# Designing a minibinder against a CopY family regulator

The target is a CopY family transcriptional regulator from unclassified Candidatus Aminicenantes, or possibly one domain of it.

Target sequence: MLGSVEQPVLEALWEKGSLTGRELYEEVRRSKALAYTTVLTTVGRMVKKGILKRKKVDGLYYYEPAMIKSEFERQSASAVIKGIFEISTGHAVSAFVDTLSQWDESKLNEIMGIIEKRRKAEGR

Starting binder: SPELERAARQAVRQAVTELDKAADRGEATDEMNNLFQDIVDTVYDIIDGEGDRDEKLAEALRLATELLNAIAAQ

A model of the two together, with the target as the first chain:
């Protein structure tokens, strides 16, 4: 079973063929009020799971479905795809960041300095 | 490295926040989307235990910083 983000992504790609991440967001937001990064995170996981293919054309990522709609619907009826989509709804980027407090540009610059020092110390 | 992990998580959180704001203003670009997809790939590698963890954390931090700079340049 597709999640609330995955379904409109696939529908847009089956209809439009190949789209960039920004174009995918624009298609999805016509039917769902979702954060931009939620859509892109879901798309990234769908690529890792083989539901979508990603390629770079003229320096930009483009996405397309890995299978045509009739084939996807056939495999969904067999429940093979269900396990893949259930994993992707974990919202990995949200989980990765959920425990952090608000921060600003000066903090980011400070942290980059620390990382640069560590790279030098670790051996070049 | 706990310090590196905290830095990477903070940078990615800020990048998520700022990219969502840019998208709400109609200012998200395909270059920003590429950077964010590279962040997502790296975060999934960290979660899945693929590759060296500190190298992946440093990469996530670098990509998030690059994305934040691209957004700020708008």
């Amino acid at each position: 079973m597709l999640g609330s983000v995955e379904q409109p992504v696939l529908e847009a790609l089956w209809e439009k063929g190949s789209l960039t991440g920004r174009e995918l967001y624009e298609e999805v937001r016509r039917s769902k009020a979702l954060a931009y990064t939620t859509v892109l995170t879901t798309v990234g996981r769908m690529v890792k799971k083989g539901i979508l293919k990603r390629k770079k054309v003229d320096g930009l990522y483009y996405y397309e479905p890995a299978m045509i709609k009739s084939e996807f619907e056939r495999q969904s009826a067999s429940a093979v795809i269900k396990g893949i989509f259930e994993i992707s709804t974990g919202h990995a980027v949200s989980a990765f960041v959920d425990t952090l407090s608000q921060w600003d540009e000066s903090k980011l610059n400070e942290i980059m300095g620390i990382i640069e020092k560590r790279r030098k110390a670790e051996g070049r | 490295s706990p310090e590196l992990e905290r830095a990477a998580r903070q940078a990615v959180r800020q990048a998520v926040t700022e990219l969502d704001k840019a998208a709400d203003r109609g200012e998200a670009t395909d270059e920003m989307n590429n950077l964010f997809q590279d962040i997502v790939d790296t975060v999934y590698d960290i979660i899945d235990g693929e590759g060296d963890r500190d190298e992946k954390l440093a990469e996530a931090l670098r990509l998030a910083t690059e994305l934040l700079n691209a957004i700020a340049a708008q």

Every structure and binding outcome here comes from prediction, not measurement.

## 1. R13N + D48E

Is R13N + D48E predicted to bind better than the starting design?

Yes, the model prefers it. Binder Arg13, in helix 1, packs against the target's Val97 and Leu100, whereas asparagine only grazes Val97. In helix 2, Asp48 forms a salt bridge with target Arg45, while glutamate just brushes target Lys48. The binder shifts, and its Tyr44 leaves target Thr41. These losses do not explain the gain, but the variant becomes the working design.

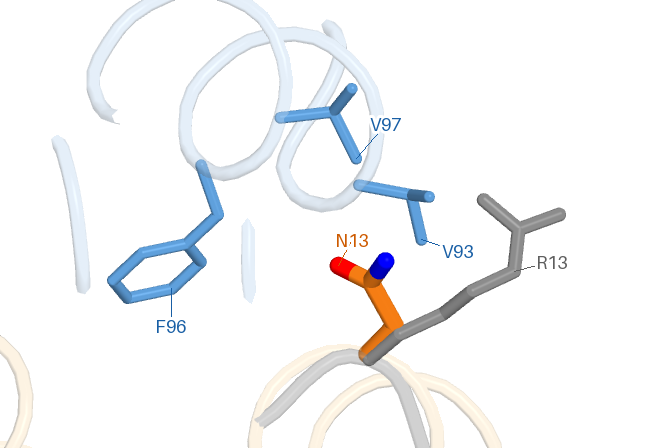
R13N near target Val93, Phe96 and Val97, with the old binder laid onto the new pose; close-ups show old side chains in gray, new ones in orange and target residues in blue. In every panel, a dashed line is a polar contact in that particular model; the discussion ignores those that don't recur across predictions.

## 2. V16I + D20E

Does V16I + D20E make predicted binding stronger or weaker?

Weaker, so both changes are dropped. In helix 1, isoleucine touches target Thr37 just as Val16 does. Glutamate keeps Asp20's hydrogen bonds to target Thr37 and the Tyr36 backbone, and adds packing on Ala35 and Tyr36. The contacts offer no clear cause, though longer side chains may displace the helix.

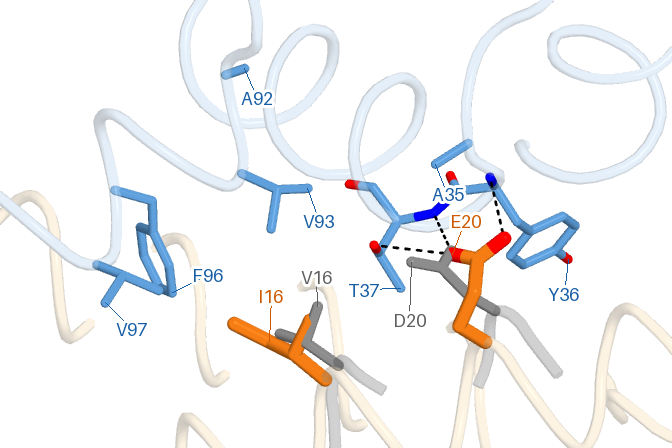
V16I + D20E with target residues including Ala35, Tyr36 and Thr37.

## 3. L19P + F36K

Does L19P + F36K weaken predicted binding?

Yes, severely, and it is discarded. Binder Leu19 in helix 1 rests on target Tyr36 and Thr37, and binder Phe36 in helix 2 covers target Thr37, Leu40 and Thr41. The variant cannot be placed reliably. Proline may break the helix, and lysine would put a charge on an uncharged patch.

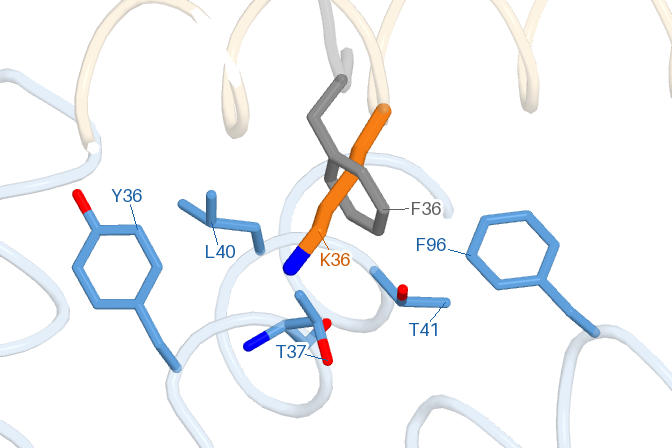
F36K, laid onto the earlier pose, near target Thr37, Leu40 and Thr41.

## 4. L19I + F36M

How would you characterise the modelled binding of L19I + F36M?

It is heavily impaired. Isoleucine keeps target Tyr36 but loses Thr37, while methionine keeps target Thr37 and Leu40 but loses Thr41. The binder moves, gaining contacts with target Tyr25 and Arg22 while its Asn33 and Val43 lose packing. Both replacements are hydrophobic, so shape probably matters here. Neither is kept.

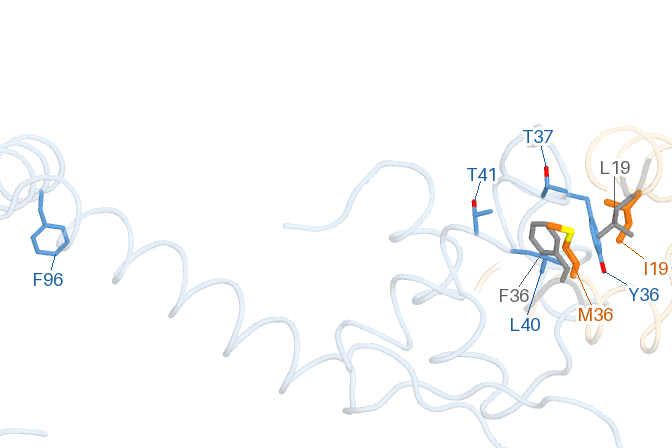
L19I + F36M beside target Tyr36, Thr37, Leu40 and Thr41.

## 5. R6Y + I39P

Going by the prediction, would I regret ordering R6Y + I39P?

Probably, as modelled binding worsens. Neither position touches the target steadily, before or after. Yet the pose moves, and despite gains at target Arg22 and Leu60, helix 2 loses packing on target Tyr61, Tyr63 and Phe96. A proline within that helix plausibly distorts it. The working design stands.

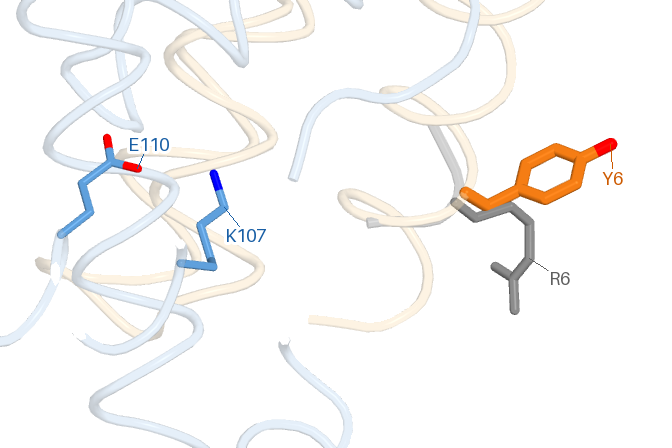
R6Y with target Lys107 and Glu110.

## 6. N33S

True or false: N33S raises predicted affinity?

True, predicted affinity rises. Asn33, in helix 2, hydrogen-bonds to target Tyr36 and packs on it and Leu40. Serine retains only the Leu40 contact here, though later models show it bonding to Tyr36. Binder Asp30 gains a hydrogen bond to target Thr20 and packs on Thr20 and Arg22, while binder Asp45 loses its salt bridge to target Lys48. The smaller residue may let this end of the helix settle closer. N33S joins the working design.

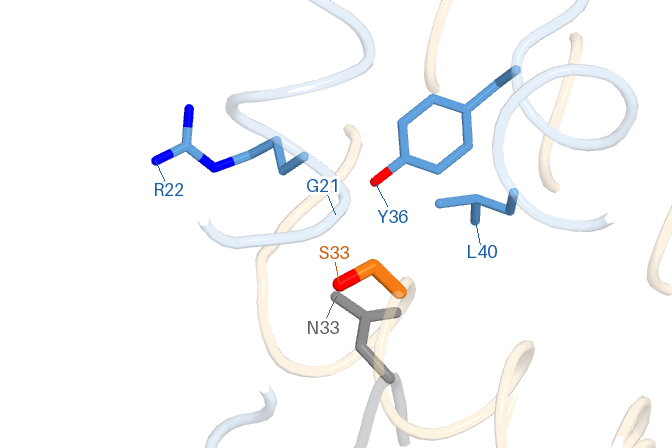
N33S near target Gly21, Arg22, Tyr36 and Leu40.

## 7. D20T

Is the D20T version expected to be a better binder than the working design?

No, it is predicted to be far poorer, with no dependable pose. Binder Asp20 hydrogen-bonds to the backbone of target Tyr36 and Thr37 and to the Thr37 side chain. These residues sit at the start of a helix, where a carboxylate suits the exposed backbone amides. Neutral, branched threonine probably cannot do that job, and Asp20 stays.

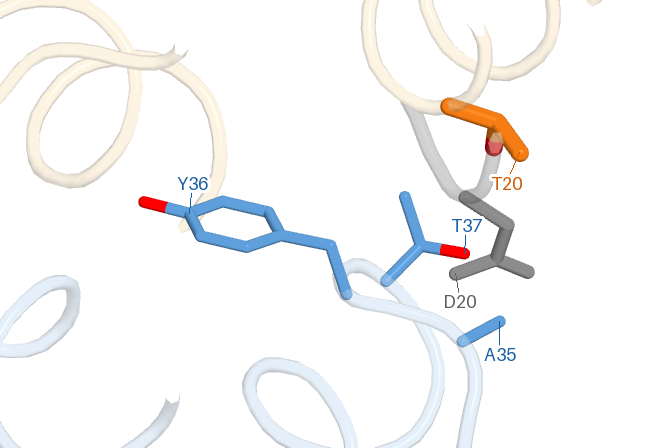
D20T beside target Ala35, Tyr36 and Thr37.

## 8. N13R + F36H

Which word fits the predicted binding of N13R + F36H, stronger or weaker?

Stronger, and both changes are carried forward. Position 13 regains its original arginine, with no steady target contact either way. Histidine touches target Thr37, Leu40 and Thr41, the last of which Phe36 misses in the working design's latest model. Binder Gln37 trades packing on target Tyr63 for Leu40. A flat, partly polar ring may suit the two threonines, though its effect is not isolated.

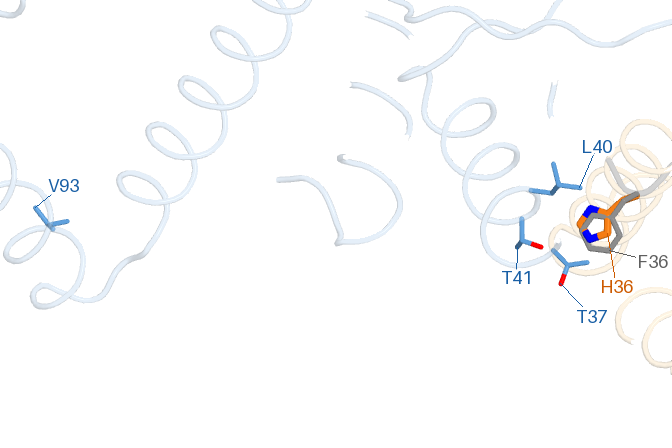
F36H with target Thr37, Leu40, Thr41 and Val93.

## 9. Q37E + D38E

Is Q37E + D38E expected to weaken binding?

Yes, the model finds it weaker, and it is set aside. In helix 2, Glu37 packs on target Leu40 and Tyr61 but loses glutamine's hydrogen bond to the Leu40 backbone. Glu38 keeps aspartate's contacts with target Tyr61 and adds a salt bridge to Lys56. Charged glutamate cannot donate a hydrogen bond as glutamine does, which may outweigh the new bridge.

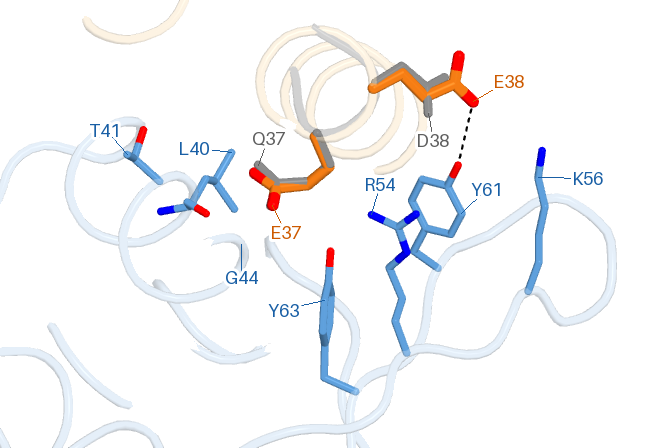
Q37E + D38E with target residues including Leu40, Lys56 and Tyr61.

## 10. N34R

What is the predicted binding outcome of N34R?

Binding is predicted to suffer. Binder Asn34, in helix 2, hydrogen-bonds to the backbone of target Gly59 and Tyr61 and packs on Leu60 and Tyr61. Arginine keeps only the Tyr61 packing, and the pose shifts. A short amide appears to fit this strand edge better, so Asn34 remains.

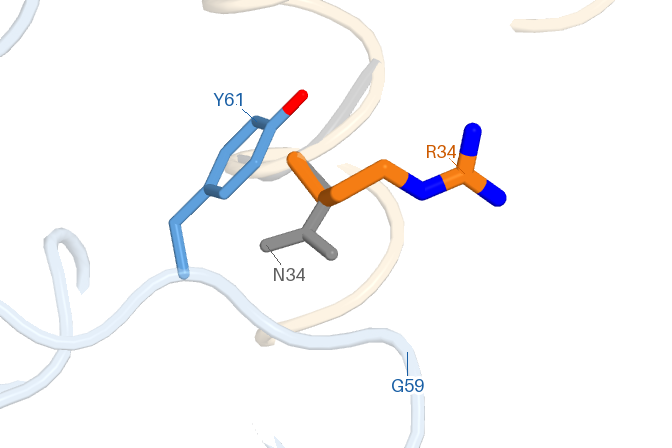
N34R near target Gly59 and Tyr61, with the old binder laid onto the new pose.

## 11. N69D

Is N69D an order I would regret, judging by modelled binding?

Not really, as predicted binding is about the same. This helix 3 position has no steady target contact with either residue, which likely explains the indifference. The change is not adopted.

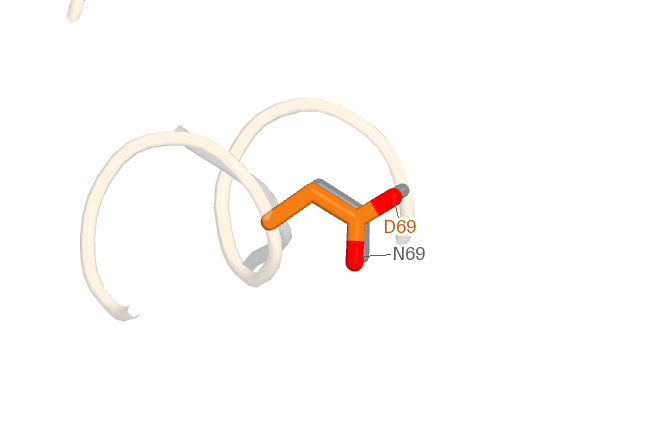
N69D, with no target residue close enough to draw.

## 12. H36S + D41V

True or false: H36S + D41V boosts computed affinity?

False, computed affinity falls sharply. Serine replaces the ring covering target Thr37, Leu40 and Thr41, and scarcely reaches Leu40. Further along helix 2, valine merely grazes target Arg54, the salt-bridge partner of Asp41. The binder shifts, its Ser33 loses the bond to target Tyr36, and its Gln37 trades packing on target Leu40 for Tyr63. Lost packing and lost charge may both contribute. Neither change survives.

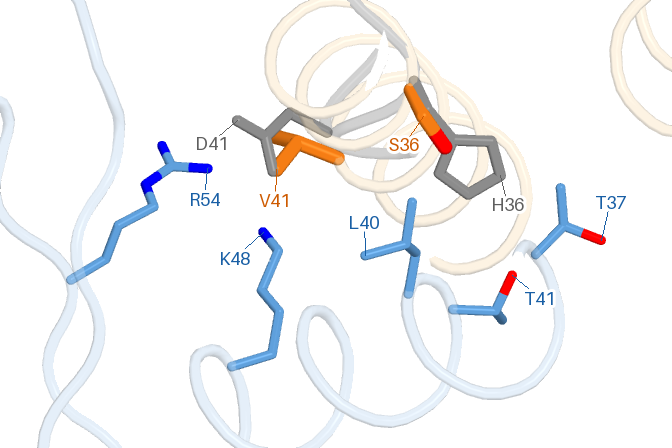
H36S + D41V with target Thr37, Leu40, Thr41, Lys48 and Arg54.

## 13. D41A

Does the model make D41A a better binder than the working design?

No, it predicts a poorer one. Alanine loses the salt bridge to target Arg54 and makes no steady contact, while binder Gln37 again trades packing on target Leu40 for Tyr63. This lone change suggests the charge pair matters, and Asp41 is retained.

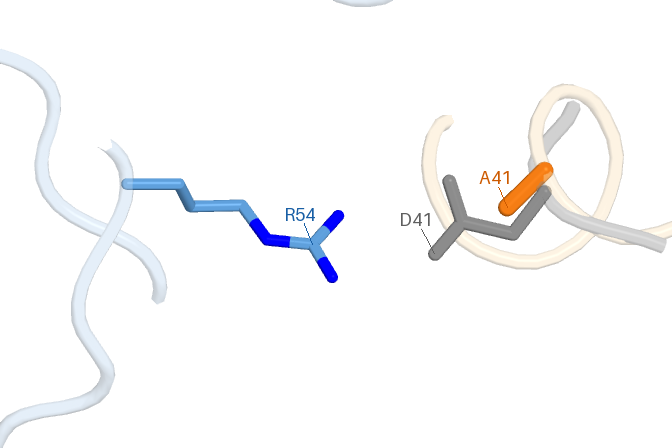
D41A opposite target Arg54.

## 14. A28P + D41T

Stronger or weaker: how is A28P + D41T expected to bind?

Weaker, so it is left behind. In the loop between helices 1 and 2, proline rests on target Tyr36 as Ala28 does. The binder's new Thr41 hydrogen-bonds to target Arg54, but its Ser33 loses the bond to target Tyr36, and its Gln37 makes the same trade. A neutral hydrogen bond may not replace the salt bridge, although proline could share the blame.

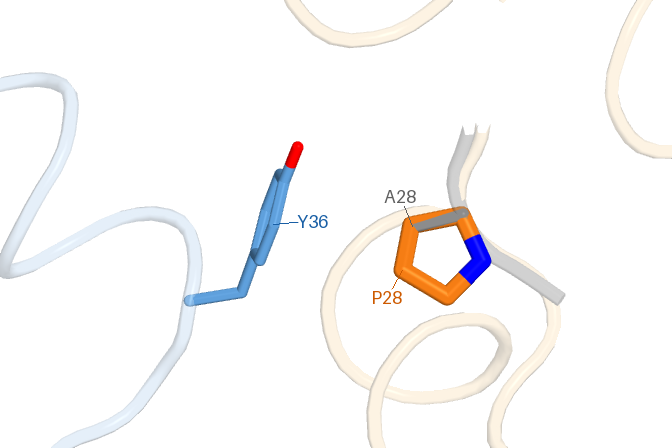
A28P beside target Tyr36.

## 15. T17R + N34R

Would T17R + N34R weaken binding in the model?

Yes, predicted binding drops greatly, and the pair is rejected. Position 17, in helix 1, has no steady target contact either way. Arg34 again forfeits the backbone bonds, and now lies near the like charge of target Lys56. The shifted binder gains packing on target Phe96 and Val97. Repulsion may explain why this fares worse than N34R alone, but T17R's share is unclear.

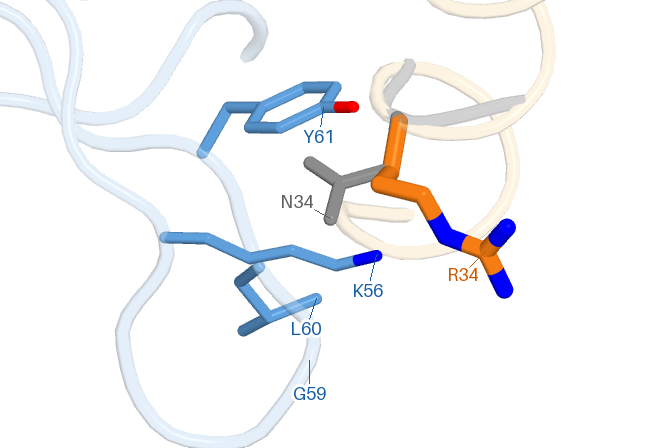
N34R near target Lys56, Gly59, Leu60 and Tyr61, with the old binder laid onto the new pose.

## 16. A7L

How would you describe the computed effect of A7L on binding?

Predicted binding is essentially unchanged. Neither residue at this helix 1 position touches the target steadily, so the extra hydrophobic bulk probably finds no partner. Ala7 stays.

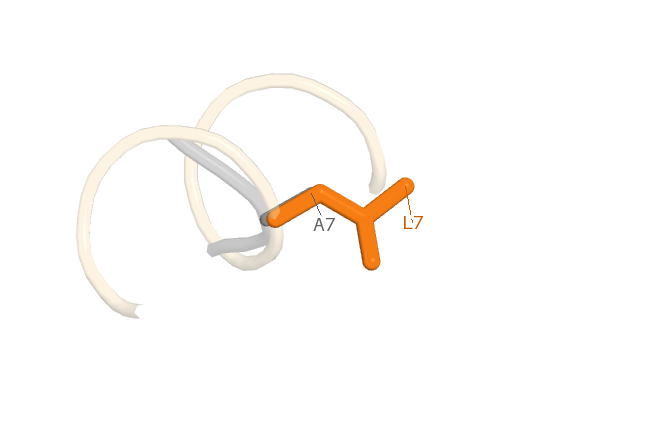
A7L, with no target residue near enough to show.

## What the predictions favor

The best design is variant 8, which differs from the start by N33S + F36H + D48E. It is predicted to bind far better than the starting design, with a confidently modelled interface.

Final binder: SPELERAARQAVRQAVTELDKAADRGEATDEMSNLHQDIVDTVYDIIEGEGDRDEKLAEALRLATELLNAIAAQ

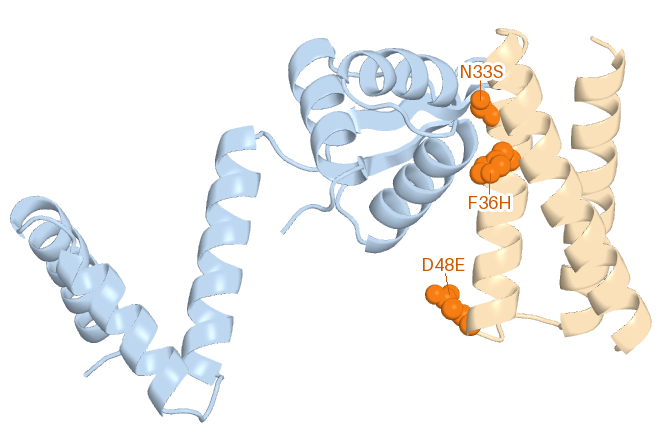
The final complex, with the target pale blue, the binder pale orange and side chains that differ from the start as orange spheres.

In helix 1 and the following loop, the predictions favor Asp20 bonding to target Tyr36 and Thr37, surrounded by nonpolar Val16, Leu19, Ala23 and Ala28.

In helix 2, they favor small, polar Ser33 and a ring at position 36 over target Thr37, Leu40 and Thr41. The amides of binder Asn34 and Gln37 bond to the target's backbone, and binder Asp38 bonds to target Tyr61. Binder Asp30, Asp41 and Glu48 pair with target Arg22, Arg54 and Lys48 respectively, with Asp41 the best supported of the three.

The predictions argue against threonine at binder position 20, arginine at 34 and neutral residues at 41. From paired changes, they also caution against prolines within helices, loss of the ring at 36 and a charge at 37.